Target, a DUF3168 domain-containing protein from Alphaproteobacteria: MESALIAELLAAPSVKAKVVKRINWVRRPQGEALPAIVLHVIDRTPDVHHGGASGVVQARVQVDCWAASYAAAKSLARAVETALTARAFSRGAVRFDVILSIAERDDSFEEAGKPVFRTSLDLMVHHAAAS

Starting binder, a nanobody: EVQLVESGGGVVQPGGSLRLSCVASRIIFSKNIMAWYRQTPGNQRDWLATILSNGKLYYADSVKGRFTVSRDNAKNTVYLQMNSLRPEDTALYYCRDFTTNYWGQGTLVTVSS

Predicted structure:
Amino acid sequence: MESALIAELLAAPSVKAKVVKRINWVRRPQGEALPAIVLHVIDRTPDVHHGGASGVVQARVQVDCWAASYAAAKSLARAVETALTARAFSRGAVRFDVILSIAERDDSFEEAGKPVFRTSLDLMVHHAAAS
Amino acid sequence: EVQLVESGGGVVQPGGSLRLSCVASRIIFSKNIMAWYRQTPGNQRDWLATILSNGKLYYADSVKGRFTVSRDNAKNTVYLQMNSLRPEDTALYYCRDFTTNYWGQGTLVTVSS
């Protein structure tokens, strides 16, 4: 799931144009330019079924859209939503049945004396192995 | 303890229609996200459709235009209207609550001539 999400984001022209390759899991590399994307798995729940495994997984993924301005963070968040949500697709060995945007938060921080902005998307990612 | 019970499965001829129901016991809040899946023996479950709490709908390409999802929050029920059924739609149909991650036990649909 994780590498497939990065690959799909990098395949989206509107995302790639903003972040180039600055998409990472868990931690933003020290000194990396903005804008950038950082993803976190918040929760991963394999389904439990009394008749056997369904083969599908639900993951809750937070997508942090970092930028030097509030407008740039929001614009990146819109590009991420367009690239991932409201569609089914396959990337590598992963089938994504649907990705739903369920919440959004805005924050600001200070880095090296400069303001930075973060728009965080909460995504519900429903996926399985590609057939 | 949430329980989901699917009903409305049966045998139908190609080109026919069926309406499936999924009744949730206890609580489905207006915030719950509901989905329909199907499964054939030896295969993983295939996603068919999702209805968000705000009523927004998503469909798999294989069923778009033939299947319709709706919900009745007063009855804690989601529906799957299946039209123009084909033999390849033969499967065990499952309701899933994405919010609580519960599955129903399934209802069998057989499309045969």

The site spans target strand residues Gln58, Arg95, Asp97, Val98, Leu100, His126, Ala128 and Ala129, and loop residues Asp47, His50, Ala53 to Val56 and Ala86 to Ala88. Numbering is sequential along each chain, with no antibody scheme applied. All structures are predicted, and every effect comes from comparing computed interfaces, with nothing measured.

Q: In the binder's CDR3, Phe98 rests against the target's Val98, Leu100 and His126, and its backbone hydrogen-bonds to target Gln58. Does F98M retain less predicted affinity than the running best, the starting design?

A: No, about the same, and it is not kept. Methionine preserves these contacts except for Val98. Binder Arg96 gains contact with target His126, while binder Gln44 loses its bond to the backbone of target Ala129. A long nonpolar chain can apparently stand in for the ring.

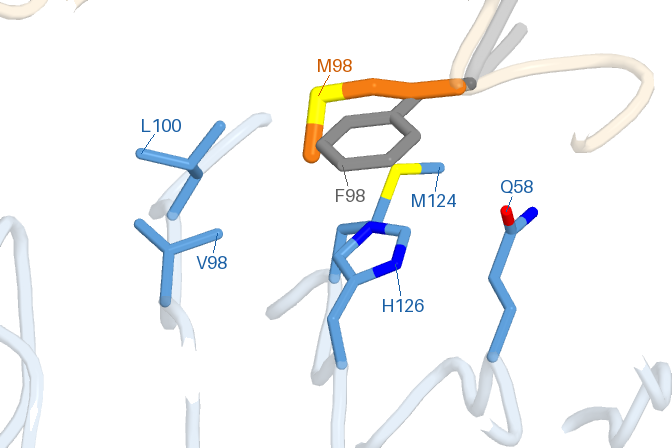
F98M near target Val98, Leu100 and His126, with the old side chain gray, the new one orange and target residues blue. Dashes in these pictures mark polar contacts in a single prediction; the text follows the consensus of the predictions, so the two can differ.

Q: Suppose F98S replaces that ring on target Val98, Leu100 and His126. Would that be an upgrade for binding?

A: No, a predicted downgrade, with no reliable placement on the target. Serine is probably too small and polar to cover this largely nonpolar patch.

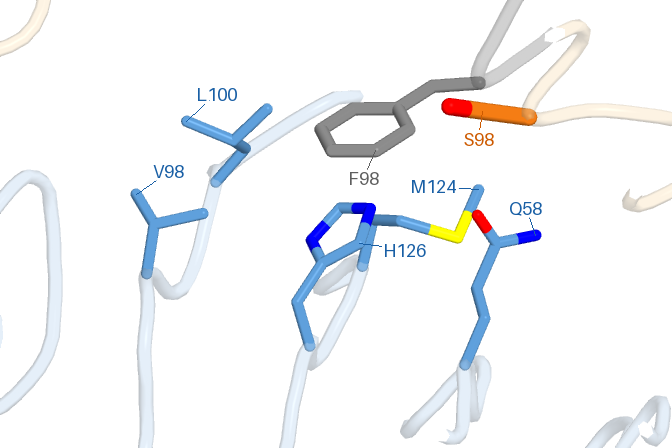
F98S beside target Gln58, Val98, Leu100 and His126.

Q: The binder's CDR2 Thr50 grazes target Leu100, and its CDR3 Asn101 brushes target Thr45, Pro46, Asp47 and Gln58. Is T50F/N101D harmful or helpful?

A: Harmful, the prediction suggests, and the binding position becomes uncertain. Aspartate might be repelled by target Asp47, or phenylalanine might crowd the interface, but the two cannot be separated.

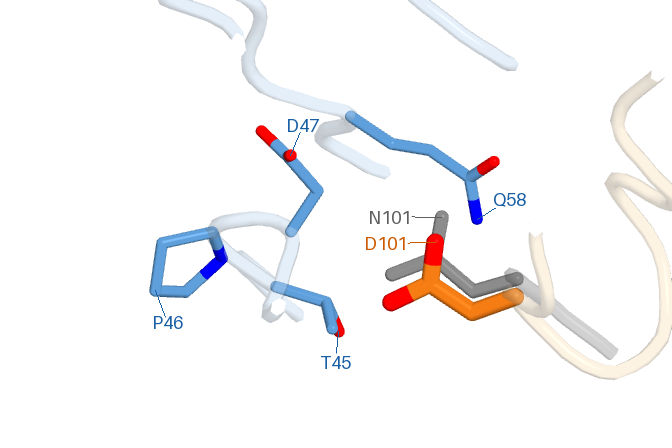
N101D laid onto the earlier pose, near target Thr45, Pro46, Asp47 and Gln58.

Q: The binder's CDR2 Tyr58 lies against target Ala86 and Leu100, next to the patch under binder Phe98. Does Y58N/F98W make a weaker binder?

A: Yes, it is predicted to be weaker, without a dependable pose. Asparagine gives up nonpolar surface and tryptophan demands more room, so either could be responsible.

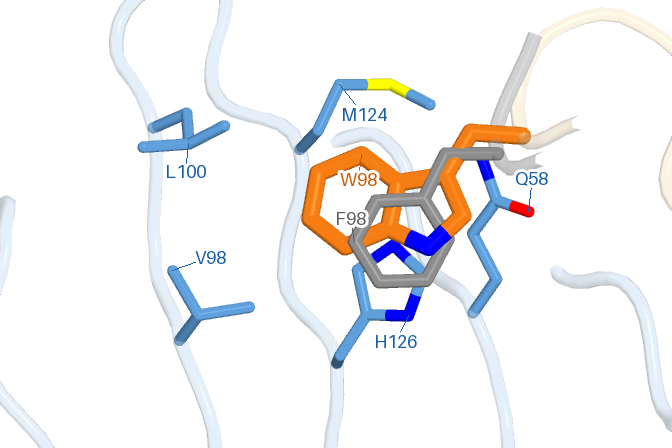
F98W with target Gln58, Val98, Leu100 and His126.

Q: The binder's CDR3 Arg96 only skims target Asp47, Val56 and His126, and binder Asn101 also lies near that aspartate. Briefly: R96D/N101W and binding?

A: The pair impairs predicted binding and leaves the pose unresolved. Reversing a positive charge near target Asp47 is a plausible cause, as is the bulk of tryptophan.

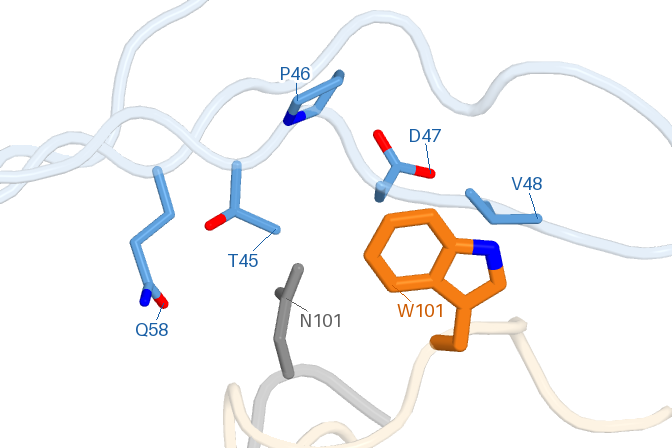
N101W overlaid on the earlier pose, near target Pro46, Asp47 and Gln58.

Q: The binder's CDR2 Leu57 has no consistent target contact, while its Phe98 covers target Val98, Leu100 and His126. Does L57I/F98Y make the association less stable?

A: No, modelled stability is about the same, so the starting design stays. Ile57 also stays clear of the target. Tyr98 holds target Val98 and His126 but loses Leu100 and the Gln58 bond, while binder Gln39 gains a hydrogen bond to the backbone of target Ala53. These changes may cancel out.

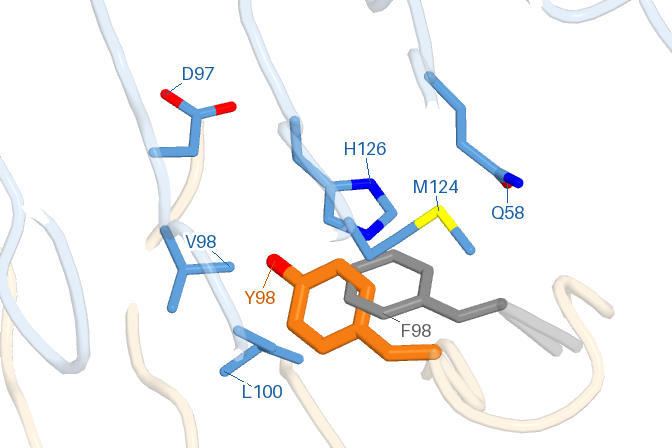
F98Y beside target Asp97, Val98, Leu100 and His126.

Q: Binder Phe98 presents an uncharged ring to target Val98, Leu100 and His126. Does F98E retain less affinity than the running best?

A: Yes, less is predicted, and no convincing pose emerges. Burying a carboxylate against nonpolar side chains is likely to be costly, and target Asp97 is nearby.

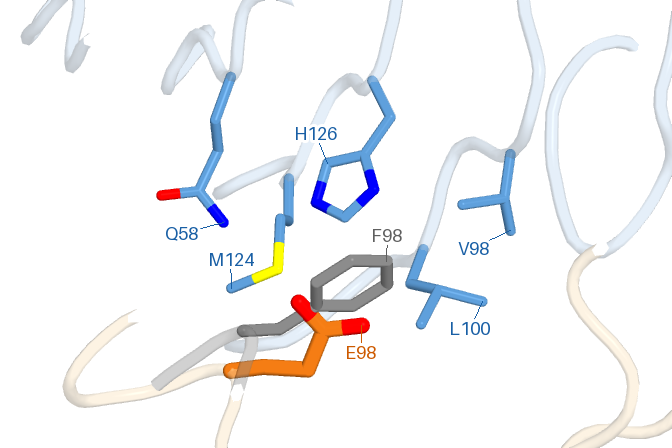
F98E among target Gln58, Val98, Leu100 and His126.

Q: The binder's CDR2 Leu52 just reaches target Leu100, which binder Phe98 also contacts. Suppose L52W/F98Q is swapped in. Would that be an upgrade?

A: No, a computed downgrade, with the placement in doubt. A polar glutamine faring poorly would fit the serine and glutamate results, though tryptophan at 52 could also be too large.

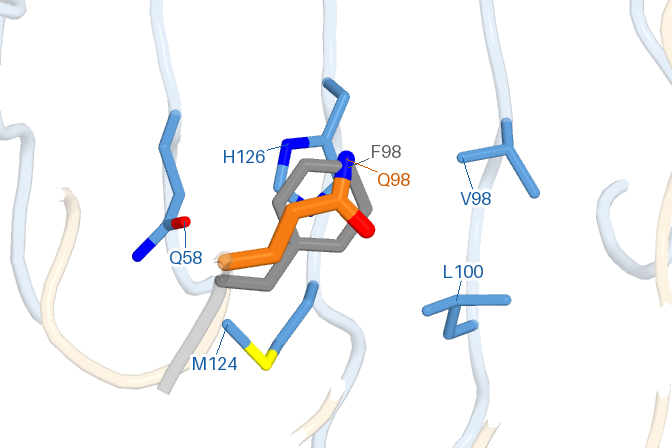
F98Q laid onto the earlier pose, with target Val98, Leu100 and His126.

Q: Binder Thr50 and Leu52 each touch target Leu100 only lightly. Is T50I/L52I harmful or helpful?

A: Apparently harmful in the model, which cannot place the binder reliably. The slight original contacts do not explain this, but a nonpolar neighbor on the target evidently does not guarantee that isoleucine will fit.

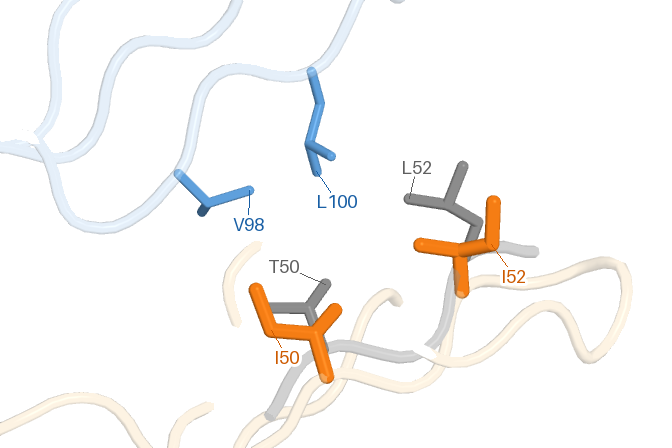
T50I/L52I near target Val98 and Leu100.

Q: The binder's CDR3 Tyr102 makes no lasting contact with the target. Does Y102G make a weaker binder?

A: No, a stronger one by prediction, and it becomes the running best. Glycine makes no steady contact either, but binder Leu52 now meets target Ala86, binder Tyr58 reaches target Ala88, and binder Asn101 hydrogen-bonds to target Gln58. The effect seems indirect: less bulk or more backbone freedom may let the binder settle more closely.

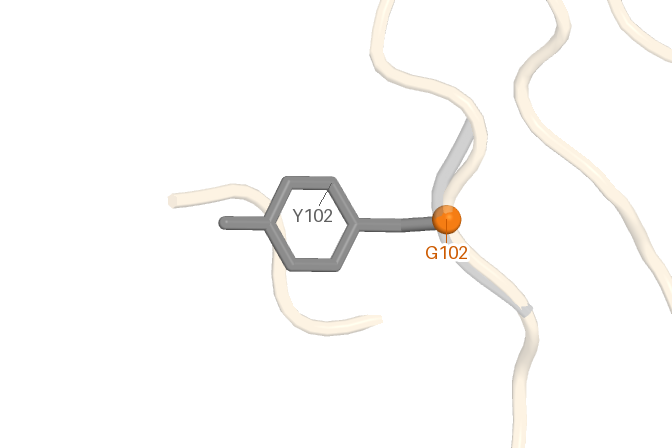
Y102G with the old binder laid onto the new pose, and no target residue near enough to draw.

Q: With Gly102 in place, binder Arg96 forms a salt bridge with target Asp47 and a hydrogen bond to His126, while binder Phe98 sits on target Val98 and His126. Briefly: R96W/F98Y and binding?

A: Predicted binding is impaired, and the binder shifts. Trp96 lies against target Gln58 and His126, hydrogen-bonding to the former, and Tyr98 moves to target Met124. Some framework contacts form, but binder Tyr37 loses its bond to target Asp97, and binder Arg45 its backbone pairing with target Ser54. Losing the Asp47 salt bridge may contribute, though neither replacement is isolated here.

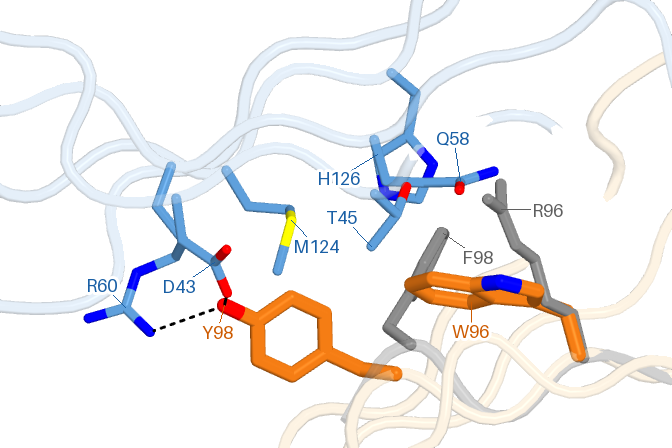
R96W/F98Y with the old binder laid onto the new pose, near target Gln58, Arg60, Met124 and His126.

Q: The binder's CDR1 Ile33 leans on target Leu100, and its Phe98 on target Val98 and His126. Does I33L/F98L make the association less stable?

A: Yes, it is predicted to be far less stable, with no trustworthy pose. Both side chains remain nonpolar, which suggests that shape matters at one or both positions.

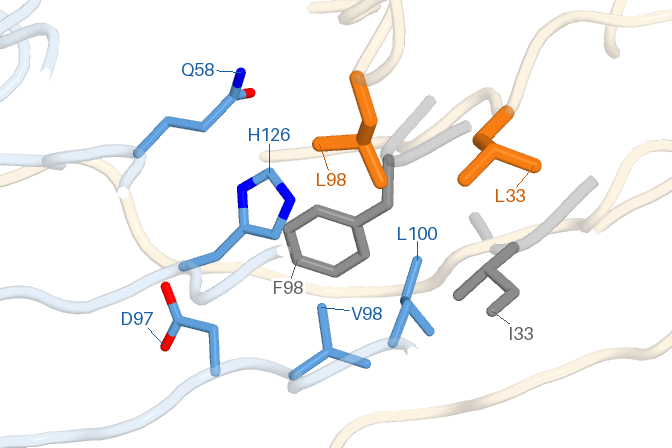
I33L/F98L beside target Val98, Leu100 and His126.

Q: Binder Phe98 contacts target Val98 and His126 in the running best. Does F98Y on its own retain less affinity?

A: Yes, less in the prediction. Tyrosine keeps both contacts, binder Asp46 gains a salt bridge to target Arg95, and binder Trp103 meets target Ser54. However, binder Trp47 leaves Arg95, and target Ala86 loses both its contact with binder Leu52 and its backbone bond to binder Tyr58. The cost may therefore arise at CDR2, away from the replacement.

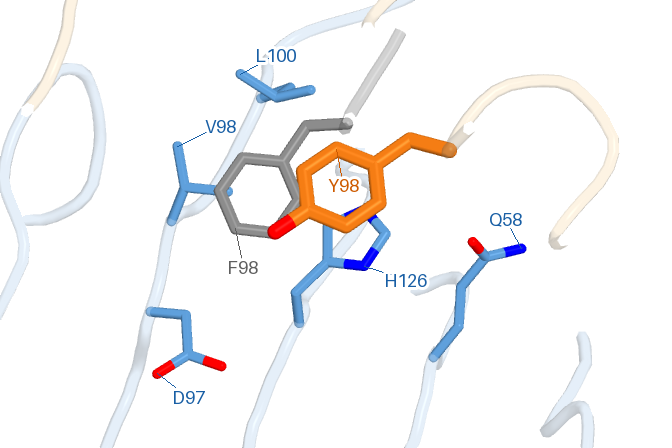
F98Y near target Asp97, Val98, Leu100 and His126.

Q: Binder Tyr58 lies along target Ala86, Arg87 and Ala88 and hydrogen-bonds to the Ala86 backbone, while binder Phe98 rests on target Val98 and His126. Suppose Y58F/F98Y is swapped in. Would that be an upgrade?

A: Yes, a predicted upgrade, and both replacements enter the running best. The rings keep their packing partners, although Phe58 cannot make the hydrogen bond. Binder Asp46 again pairs with target Arg95 as binder Trp47 leaves it. Since F98Y alone does worse, Y58F makes the difference in this setting, perhaps because a hydroxyl that has lost its partner is better removed.

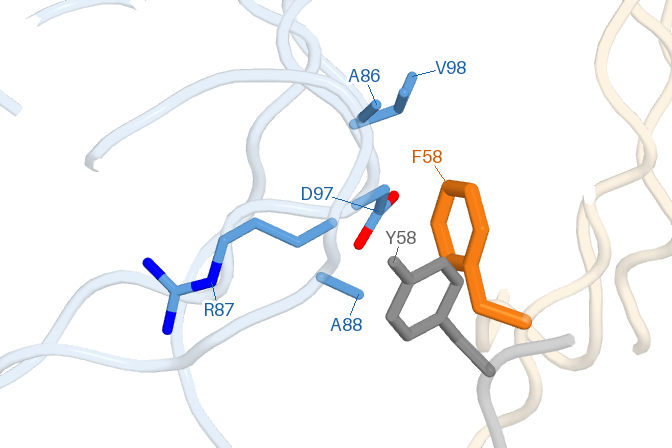
Y58F alongside target Ala86, Arg87 and Ala88.

Q: Binder Leu52 now only grazes target Ala86 and Leu100, while binder Phe58 covers target Ala86 to Ala88. Is L52F/F58T harmful or helpful?

A: Helpful, according to the prediction, and this becomes the running best. Phe52 settles against target Ala86 and Val98, whereas Thr58 scarcely reaches Ala86. CDR2 in effect moves its ring, and the smaller threonine may make room for it, but neither replacement is tested alone.

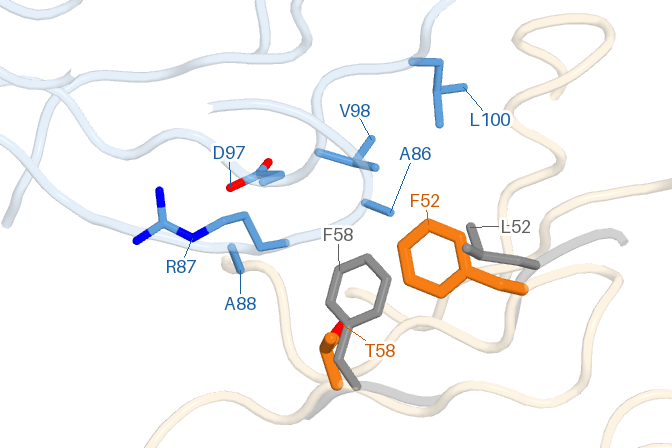
L52F/F58T near target Ala86, Ala88, Val98 and Leu100.

Q: Binder Asn101 touches target Gln58 and hydrogen-bonds to it. Does N101S make a weaker binder?

A: No, predicted binding is essentially unchanged, and asparagine stays. Serine keeps the hydrogen bond with less packing, and binder Arg96 gains a bond to target His126. A small, neutral polar side chain seems sufficient here.

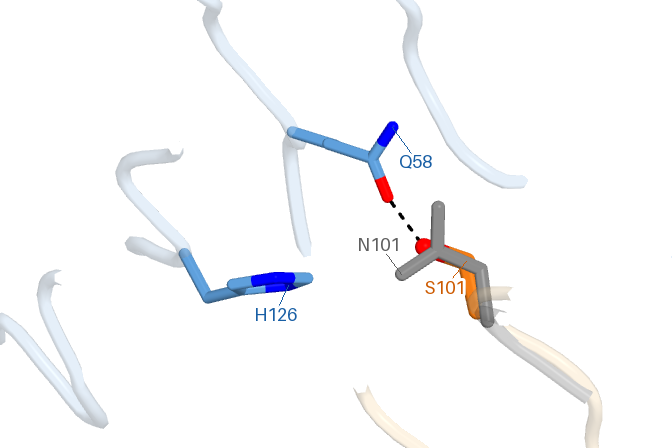
N101S with target Gln58 and His126.

The best design overall carries L52F/Y58T/F98Y/Y102G. It has a confidently modelled interface and is predicted to bind far better than the start.

Its sequence: EVQLVESGGGVVQPGGSLRLSCVASRIIFSKNIMAWYRQTPGNQRDWLATIFSNGKLTYADSVKGRFTVSRDNAKNTVYLQMNSLRPEDTALYYCRDYTTNGWGQGTLVTVSS

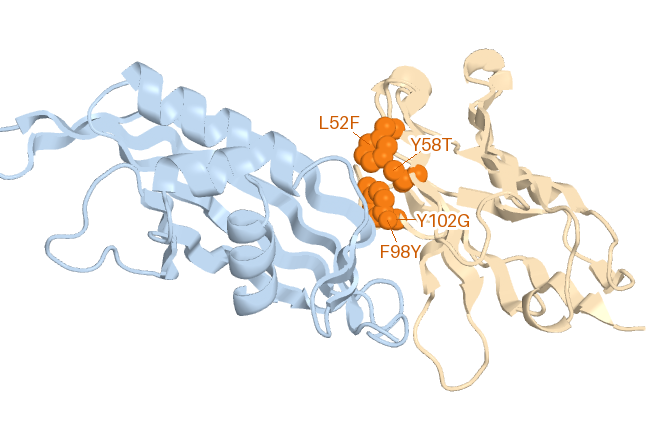
The final complex, with the target pale blue, the binder pale orange and the changed side chains as orange spheres.

The predictions favor well-fitted nonpolar cover for target Ala86, Val98, Leu100 and His126, supplied by binder Ile33, Phe52 and Tyr98. Position 98 suits phenylalanine, methionine in the starting design, or tyrosine depending on the rest of the binder. Position 58 can be small when 52 carries the ring, and glycine is favored over tyrosine at 102.

Around this patch, the favored design pairs binder Arg96 with target Asp47, binder Asp46 with target Arg95, and a small neutral hydrogen-bonding residue at 101 with target Gln58. The framework, which no replacement tests, also carries much of the interface. Its Tyr37 and Trp47 meet target Asp97, its Arg45 and Trp103 meet target His50, and its Gln39, Gln44 and Arg45 bond to the target backbone at Ala53, Ala129 and Ser54, respectively.

The predictions argue most directly against serine or glutamate at binder position 98. On the weaker evidence of paired replacements, they also disfavor removing Arg96, altering Thr50, putting aspartate at 101, introducing tryptophan at 52, 96, 98 or 101, and placing leucine at both 33 and 98.